# Maturing a three-helix minibinder against a glyoxalase-like protein

The target is a glyoxalase-like domain-containing protein from Actinomycetes, and the sequence shown may be a single domain of it. Its fold family is best known from glyoxalase I, an enzyme that helps cells detoxify methylglyoxal.

Target sequence: MNELDPVPALRQVVLDATDARALAEFYRRLLGLTYRDGDQPGGAAEDRAEDAAEDGAEDTADWLVLRNPGGAQLAFQRVDRLPEASWPDADPVPQQLHLDMTVASVEELDVQHVRVLKLGGRLLSDRGDDPEEPLRVYADPAGHPFCIFVAA

The binder is a minibinder of 72 residues, and this is its starting form.

Starting binder sequence: NMSPQEREQDQLIKYYAIKGIHRLLYNLYGVTDEEEVKEALSGWTVDELEALLIKLHPMWKEMKAREERERQ

Predicted complex (target, then binder):
Amino acid sequence: MNELDPVPALRQVVLDATDARALAEFYRRLLGLTYRDGDQPGGAAEDRAEDAAEDGAEDTADWLVLRNPGGAQLAFQRVDRLPEASWPDADPVPQQLHLDMTVASVEELDVQHVRVLKLGGRLLSDRGDDPEEPLRVYADPAGHPFCIFVAA
Amino acid sequence: NMSPQEREQDQLIKYYAIKGIHRLLYNLYGVTDEEEVKEALSGWTVDELEALLIKLHPMWKEMKAREERERQ
């Protein structure tokens, strides 16, 4: 920490979604993260979650947080309307921000590709065979672009 | 009743799962014939293919880790 020049801490990246719970669940499963206390579906009780599947069907949470030990958290803010980014095209809805994620090998890139697609992501660009930087770009369920690539 | 979009996604998942399985089988056992792998797995569900990927990947990681230890 810089003791002489105080700076604010980067607490989280906030992602908008029309269904904040659905988007939070996508990243929770993909990244193996955990909810902030109190943000779990149905009040976090497993027994209540089973019984509350019917009661929790319309989860309308406005704000959810996934903890990310060692880094900035992910937060999810419900909005009434969200046009999808048109990446790679700038018009009509240019991407302004996206998440980058890394894996250690092309073999893991293949595993995560299947996981992303099964969890509800869509492939936008496939450079998985690039010998310099194997990389894929996806849209998450809310339409936000994100990348997974092999880090050297 | 799966929508057209869901069927398309399902087929896409299977395509990439099989390609990833072939890469792992090549690395683990020297399996070169991708078309043979595709034929052998053609009836498998997305869940079965994902389970195979998840099973094979740590086997490959363990093989690589063992090779590193033996080189030292």

The site on the target is mostly helical. Target residues Val106, Glu107, Glu108, Asp110, Val111, His113, Val114, Leu117 and Lys118 offer a greasy strip flanked by charge: acidic toward Glu107 and Asp110, basic at Lys118. Strand residues Leu123, Asp126 and Arg136 and loop residues Ser105, Gly120, Gly121 and Asp129 complete the surroundings.

The binder covers this surface with helices 1 and 3. On helix 1, Gln9 hydrogen-bonds to the target's backbone at Leu117 and Gly121, Leu12 and Ile13 rest against Leu117, and Ile13 also reaches Lys118. Tyr16 sits against His113 and Leu123 and hydrogen-bonds to Asp126. Arg23 contacts Val106 and Glu107 and pairs with Asp110, while Leu24 and Asn27 meet Glu107. On helix 3, Val46, Asp47 and Glu50 gather around Lys118, Leu53 fits against Val111 and Val114, His57 lies over Glu107, Glu108 and Val111, and Trp60 touches Ser105 and Glu107.

Every structure and every binding outcome described here comes from a computational prediction, not from an experiment. Each variant is compared with the reference, meaning the best design so far, and its mutations are carried forward only if it is predicted to bind better.

## p.Gln9Met and p.Leu53His

This variant changes one contact residue on each binding helix, and it is expected to be a weaker binder than the reference. Met9 has no lasting contact with the target, so the hydrogen bonds from Gln9 to the backbone of Leu117 and Gly121 disappear. His53 still touches Val111 but trades Val114 for Asp110. Binder residues Ile13 and Val46 also lose their contacts with Lys118. A likely reason is the loss of polar contact at one position and greasy contact at the other, but the pair cannot be separated. The reference stays as it is.

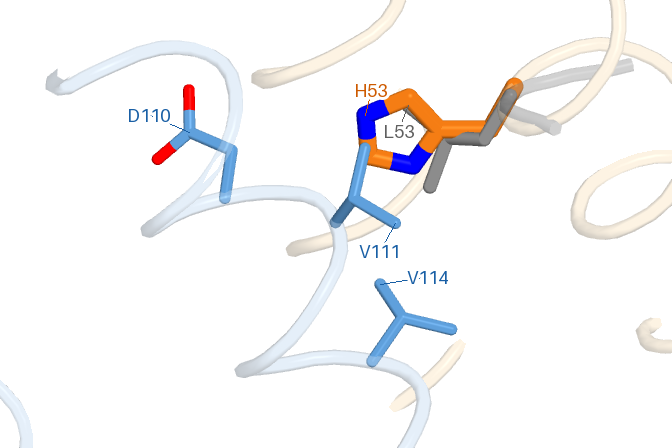
Close-up of p.Leu53His, with the old side chain in gray, the new one in orange and target residues Asp110, Val111 and Val114 in blue. Throughout, dashed lines are the polar contacts of just the one model drawn; the description keeps to bonds found in a majority of the models.

## p.Leu12Arg and p.Ala17Ile

Both mutations lie on helix 1, and together they are predicted to be severely damaging. In the reference, Leu12 rests against Leu117 of the target and Ala17 only grazes Val114. The model places neither Arg12 nor Ile17 reliably, so no new contacts can be read. Putting a positive charge where a greasy side chain met Leu117 may contribute, though the added bulk at position 17 could matter as well. The reference is unchanged.

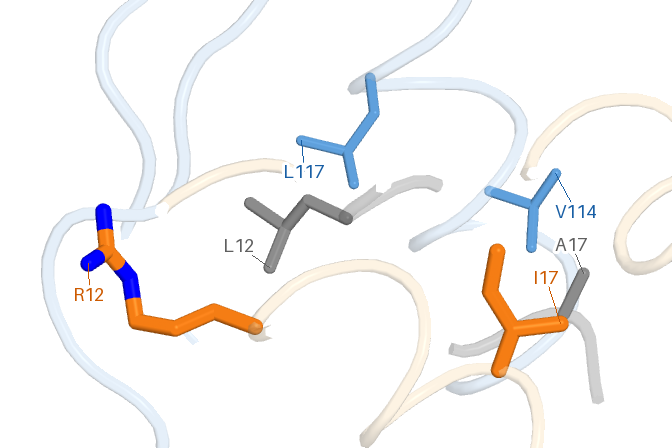
Close-up of p.Ala17Ile and p.Leu12Arg, with target residues Val114 and Leu117.

## p.Tyr16Ser

Replacing the tyrosine on helix 1 with serine is predicted to weaken binding greatly. Tyr16 lies against His113 and Leu123 of the target and hydrogen-bonds to Asp126. Ser16 keeps only a hydrogen bond, now to His113. Serine is small and has no aromatic ring, which probably leaves much of this surface uncovered. The reference keeps Tyr16.

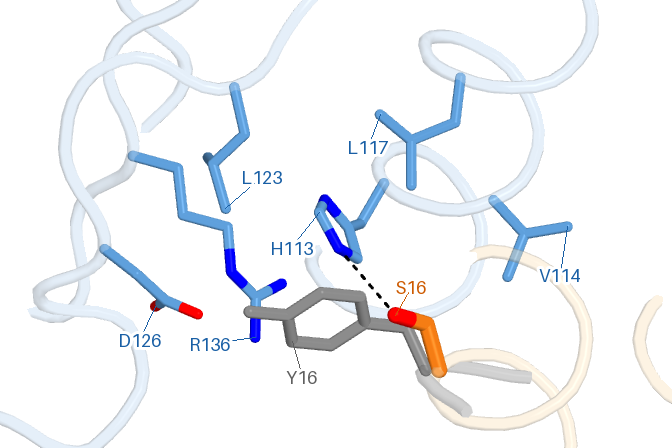
Close-up of p.Tyr16Ser, with target residues His113, Val114, Leu117, Leu123, Asp126 and Arg136.

## p.Leu53Lys

Here helix 3 exchanges a greasy residue for a charged one, and the variant is expected to be a much weaker binder. Leu53 normally fits against Val111 and Val114 of the target. The prediction for Lys53 is too uncertain to show what replaces those contacts. A plausible inference is that a positive charge is poorly matched to two valines. The mutation is not carried forward.

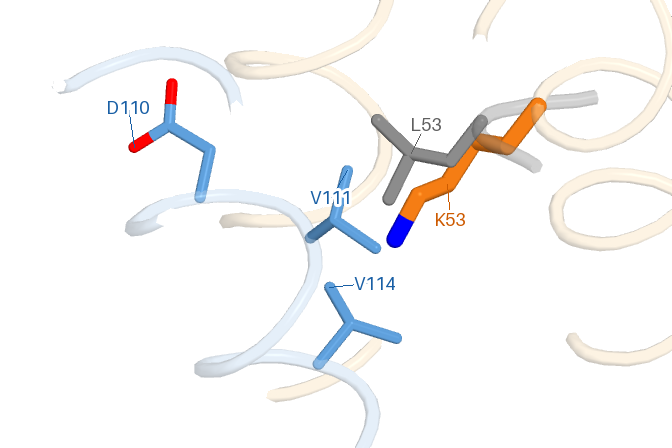
Close-up of p.Leu53Lys, with the variant laid onto the earlier design's pose and target residues Asp110, Val111 and Val114.

## p.Tyr16His

A second substitution at position 16 keeps an aromatic ring but makes it smaller. It is again expected to reduce affinity by a large margin. The contacts of Tyr16 with His113, Leu123 and Asp126 have no dependable counterpart in the variant, because the pose of His16 is unclear. Set beside the serine result, this suggests that neither polarity nor a ring alone is enough, and that the full size of tyrosine may matter. Tyr16 remains in the reference.

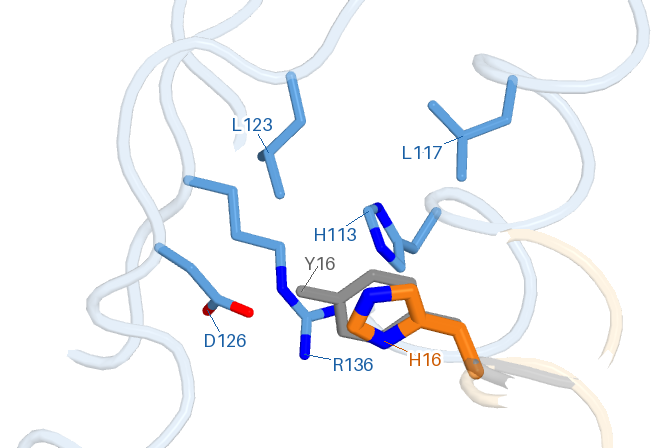
Close-up of p.Tyr16His, with target residues His113, Leu117, Leu123, Asp126 and Arg136.

## p.Glu50Gln

This mutation on helix 3 removes a negative charge while keeping the side chain's size, and it is predicted to strengthen binding. Glu50 touches Val114 and Lys118 of the target and forms a salt bridge with Lys118. Gln50 touches the same two residues but holds Lys118 through a hydrogen bond instead. The contacts alone don't explain why this exchange is favorable. Gln50 enters the reference.

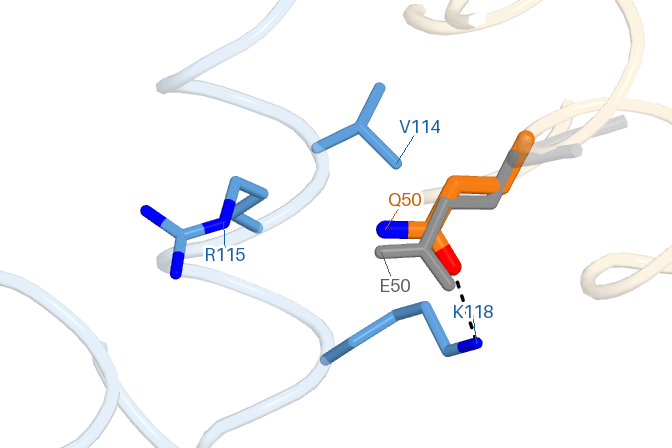
Close-up of p.Glu50Gln, with target residues Val114, Arg115 and Lys118.

## p.His57Phe

Further along helix 3, histidine gives way to phenylalanine, and the variant is expected to be a stronger binder than the reference. His57 and Phe57 contact the same target residues: Glu107, Glu108 and Val111. What changes is the character of the ring, and the less polar one may be better suited to lying beside Val111. Phe57 joins Gln50 in the reference.

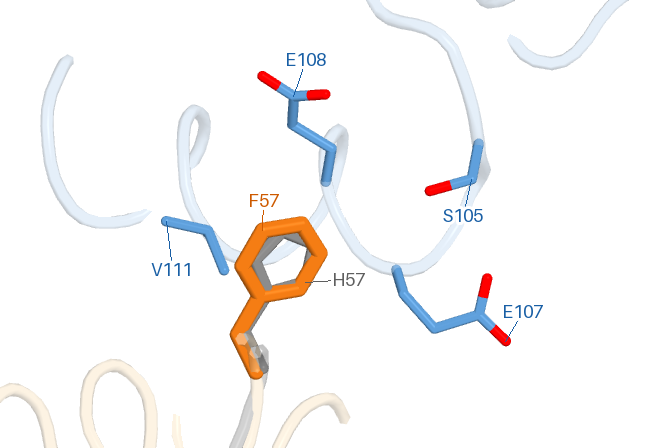
Close-up of p.His57Phe, with target residues Ser105, Glu107, Glu108 and Val111.

## p.Arg23Met and p.Phe57Tyr

One mutation removes a charge on helix 1, and the other adds a hydroxyl to the ring on helix 3. The pair is predicted to be highly damaging. Arg23 contacts Val106 and Glu107 of the target and forms a salt bridge with Asp110, which an uncharged methionine cannot do. That loss is a reasonable suspect, but neither new side chain has a trustworthy position, and the effect of Tyr57 remains hidden inside the pair. The reference retains Arg23 and Phe57.

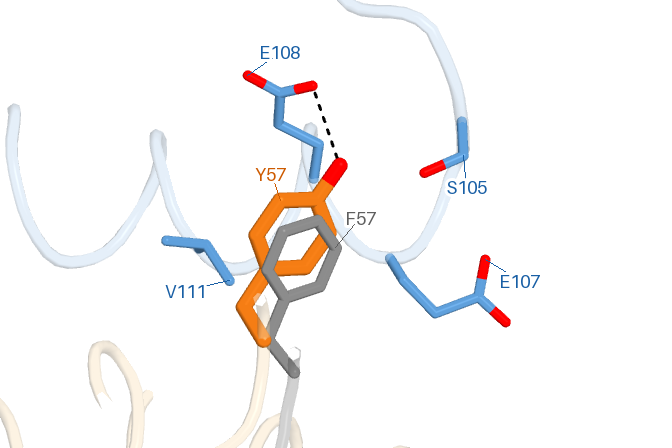
Close-up of p.Phe57Tyr, with target residues Ser105, Glu107, Glu108 and Val111.

## p.Val46Ala and p.Gln50Asp

These two helix 3 mutations both fall near Lys118 of the target. Together they are predicted to be advantageous. Ala46 gives up the contact Val46 made with Lys118, and Leu12 on helix 1 lets go of Leu117. Asp50 keeps Gln50's contacts with Val114 and Lys118 and replaces the hydrogen bond with a salt bridge to Lys118. Opposite charges may help here, yet Glu50 also had that salt bridge and ranked below Gln50, so charge pairing is not a full explanation. Ala46 and Asp50 are both carried forward, with their separate effects unknown.

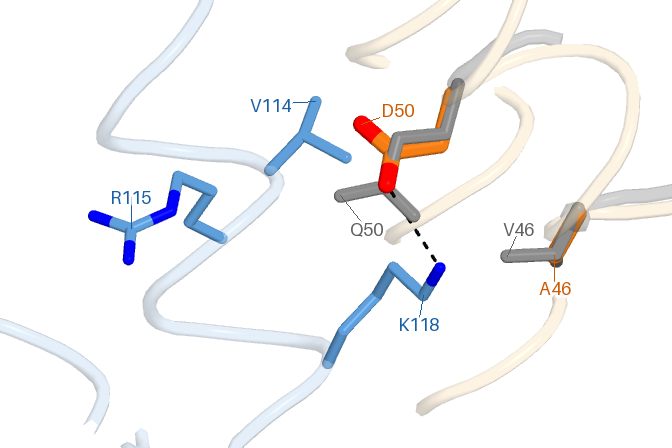
Close-up of p.Gln50Asp and p.Val46Ala, with target residues Val114, Arg115 and Lys118.

## p.Gln9Trp and p.Ile13Tyr

Two large aromatic residues appear on helix 1, and the variant is expected to be a far weaker binder. Gln9 would lose its hydrogen bonds to the backbone of Leu117 and Gly121, and Ile13 its contact with Leu117 and Lys118. No reliable arrangement of Trp9 or Tyr13 emerges to replace them. Excess bulk is a possible cause, but the two mutations cannot be judged apart. The reference is kept.

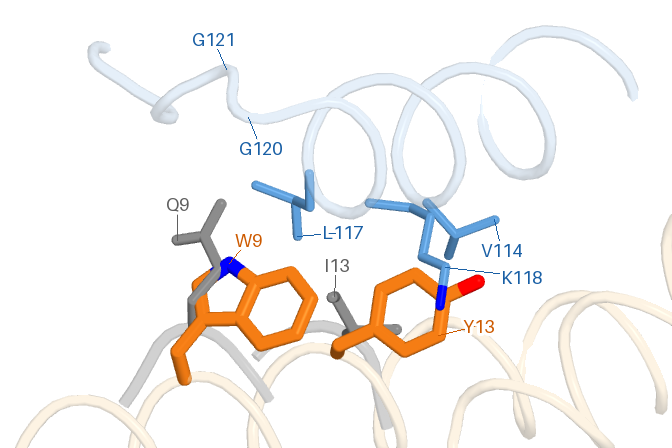
Close-up of p.Ile13Tyr and p.Gln9Trp, with target residues Val114, Leu117, Lys118, Gly120 and Gly121.

## p.Leu53Thr

Threonine is smaller and more polar than the leucine it replaces, and this mutation is expected to reduce affinity strongly. Thr53 has only a marginal contact with Val111 of the target and none with Val114. Nearby, Asp50 also loses its contact with Val114. The shortage of greasy surface against the two valines likely accounts for much of the drop. Leu53 stays.

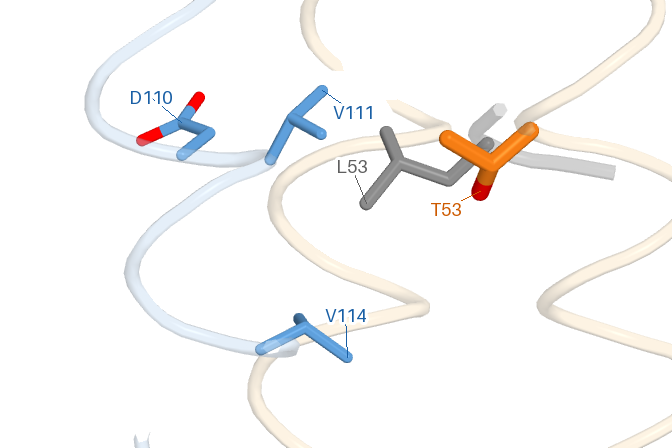
Close-up of p.Leu53Thr, with target residues Asp110, Val111 and Val114.

## p.Ile13Val and p.Asp50Ser

This variant trims a side chain on each binding helix and is predicted to bind less well than the reference. Val13 still reaches both Leu117 and Lys118 of the target. Ser50 keeps contact with Lys118 but loses Val114 and the salt bridge. The visible losses are therefore at position 50, where serine is short and uncharged, although a contribution from Val13 cannot be ruled out. Neither mutation is adopted.

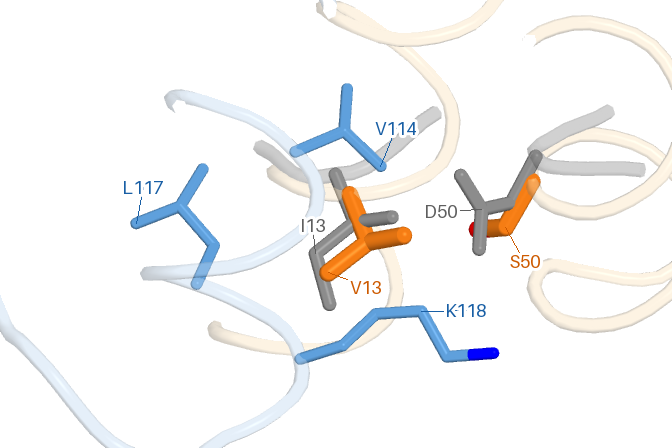
Close-up of p.Ile13Val and p.Asp50Ser, with target residues Val114, Leu117 and Lys118.

## p.Arg23Lys and p.Phe57Leu

Both mutations are conservative: one keeps the positive charge, the other keeps a greasy side chain. Even so, the pair is predicted to weaken binding. Lys23 holds Glu107 and the salt bridge with Asp110 but loses Val106, while Leu57 still meets Glu107, Glu108 and Val111. Tyr16 shifts too, giving up Leu123 and its hydrogen bond to Asp126 for contact with Leu117. New contacts from Ala17 to Val114 and from Lys61 to Glu108 don't make up the difference. The shift at Tyr16 may be part of the cost, whichever mutation brings it about. The reference does not change.

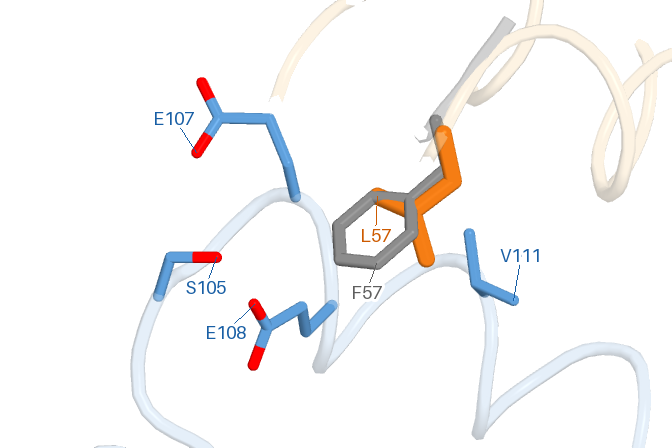
Close-up of p.Phe57Leu, with target residues Ser105, Glu107, Glu108 and Val111.

## p.Arg23Gln

Tested alone, the loss of charge at position 23 is predicted to be very damaging. Gln23 makes no lasting contact, so the touch on Val106 and Glu107 and the salt bridge with Asp110 all vanish. Tyr16 again loses Leu123 and Asp126, and Ala17 gains Val114. The natural inference is that a neutral side chain cannot replace arginine's pairing with an acidic residue. Arg23 is retained.

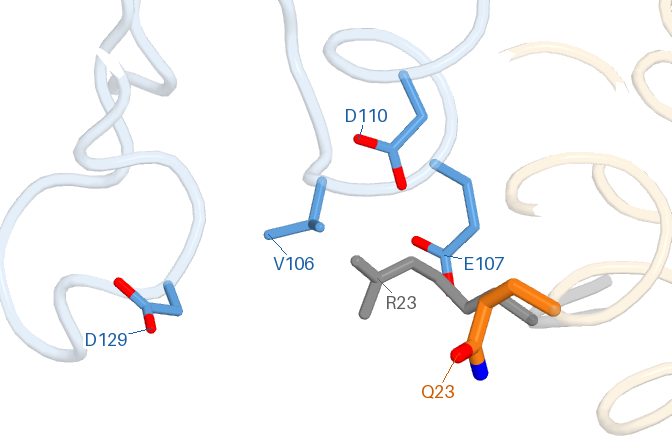
Close-up of p.Arg23Gln, with target residues Val106, Glu107, Asp110 and Asp129.

## p.Leu53Arg and p.Phe57Tyr

Tyrosine returns at position 57, this time beside an arginine at position 53. The combination is expected to be a much weaker binder. Neither side chain is placed with confidence, so the fate of the contacts with Val111, Val114, Glu107 and Glu108 is unclear. A charge facing the valines is a likely problem, as with Lys53, but the share due to Tyr57 is still unknown. The reference stands.

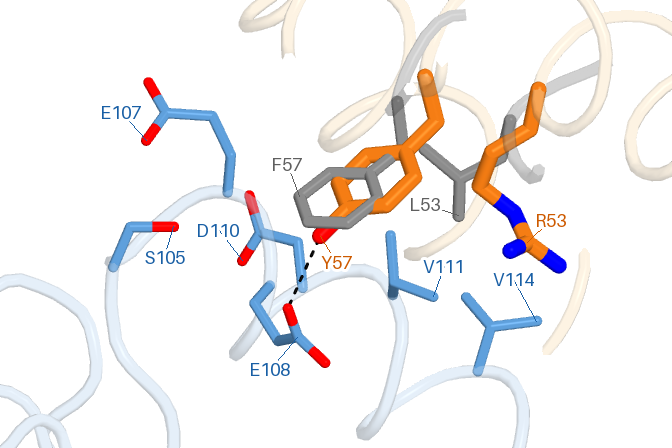
Close-up of p.Phe57Tyr and p.Leu53Arg, with target residues Ser105, Glu107, Glu108, Asp110, Val111 and Val114.

## p.Phe57Arg

With acidic Glu107 and Glu108 close by, arginine might look promising at position 57, but the model predicts a large loss of binding. Arg57 does form a salt bridge with Glu108 and still touches Val111, while contact with Glu107 is lost. One new charge pair apparently does not repay the loss of a greasy aromatic ring. Phe57 remains.

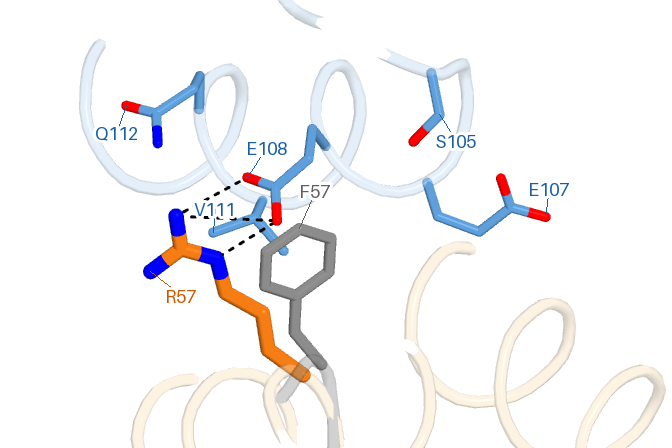
Close-up of p.Phe57Arg, with target residues Ser105, Glu107, Glu108, Val111 and Gln112.

## p.Phe57Ala

Alanine strips position 57 down to a small side chain, and the variant is expected to be a weaker binder. Ala57 makes only slight contact with Val111 and none with Glu107 or Glu108. Elsewhere, Arg23 gains a salt bridge with Asp129, and Trp60 exchanges its contact with Ser105 for a hydrogen bond to Glu107. These gains evidently don't offset the missing bulk. The reference is unaltered.

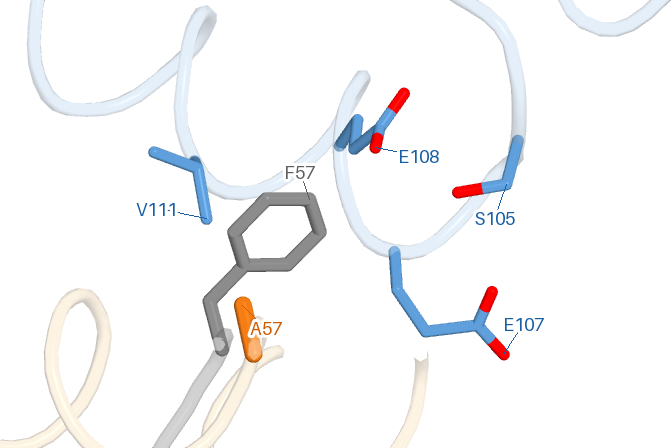
Close-up of p.Phe57Ala, with target residues Ser105, Glu107, Glu108 and Val111.

## p.Arg7Glu

This charge reversal near the start of helix 1 is predicted to be tolerated, with affinity about the same as the reference. Neither Arg7 nor Glu7 has a lasting contact with the target, which fits the flat result. Arg23 gains a salt bridge with Asp129, without any clear predicted benefit. As there is no improvement, Arg7 is kept.

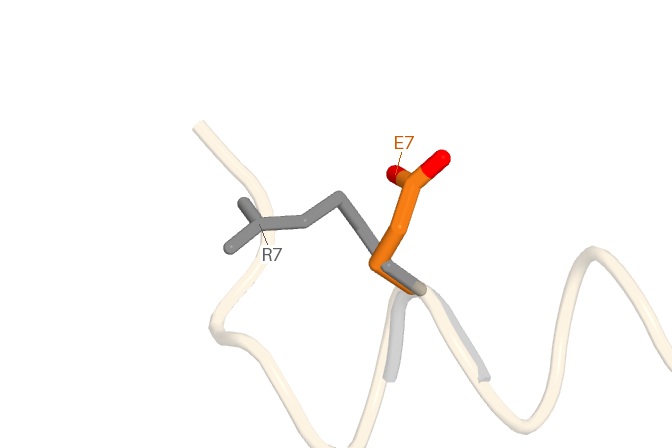
Close-up of p.Arg7Glu, where no target residue is close enough to be drawn.

## p.Ile13Phe

A single aromatic substitution at position 13 is predicted to be strongly damaging. Ile13 sits against Leu117 and Lys118 of the target, but Phe13 has no dependable pose there. Since phenylalanine is greasy too, its larger size is the likelier difficulty. The reference keeps Ile13.

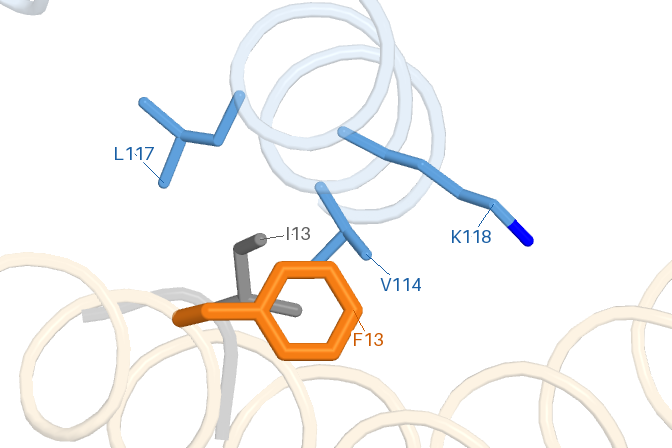
Close-up of p.Ile13Phe, with target residues Val114, Leu117 and Lys118.

## The best design

The best design overall is the reference formed by p.Val46Ala and p.Gln50Asp on top of p.His57Phe. Relative to the starting binder it carries Ala46, Asp50 and Phe57, and it is predicted to bind far more strongly.

Final binder sequence: NMSPQEREQDQLIKYYAIKGIHRLLYNLYGVTDEEEVKEALSGWTADELDALLIKLFPMWKEMKAREERERQ

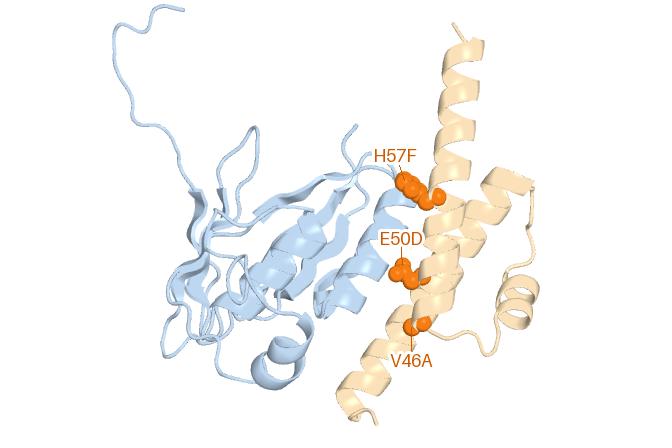
The whole final complex, with the target in pale blue, the binder in pale orange and the side chains that differ from the start as orange spheres.

## What this target wants from a binder

The predictions favor a greasy core with well-placed polar contacts around it. At position 53, facing Val111 and Val114, they favor leucine: threonine and lysine each fare far worse alone, and histidine and arginine also lose, though only in pairs. At position 57, over Glu107, Glu108 and Val111, phenylalanine does best. Histidine, alanine and arginine each rank lower, leucine falls short alongside Lys23, and tyrosine is never tested alone.

On helix 1, position 16 favors tyrosine, whose ring and hydrogen bond serve His113, Leu123 and Asp126; serine and histidine are both poor substitutes. Position 23 favors arginine for Asp110, since glutamine alone is very damaging, while lysine is seen only in a losing pair. Position 13 favors isoleucine against Leu117 and Lys118. Phenylalanine there is strongly disfavored, and valine remains unresolved. Keeping Gln9, with its hydrogen bonds to the target's backbone, is sensible but less certain, because its replacements are always paired.

Near Lys118, the lesson is subtler. Glutamine outranks glutamate at position 50, and aspartate does better still when it arrives with Ala46, so a salt bridge alone does not predict success. Serine, paired with Val13, looks worse.

What to avoid, then, is charge against the valines, oversized rings at position 13 and small side chains where Tyr16, Leu53 or Phe57 cover the surface. A new salt bridge is not enough if it costs that coverage. Position 7, away from the interface, appears free to vary. All of this is a guide to what the model prefers, and whether any of these designs truly binds remains unknown.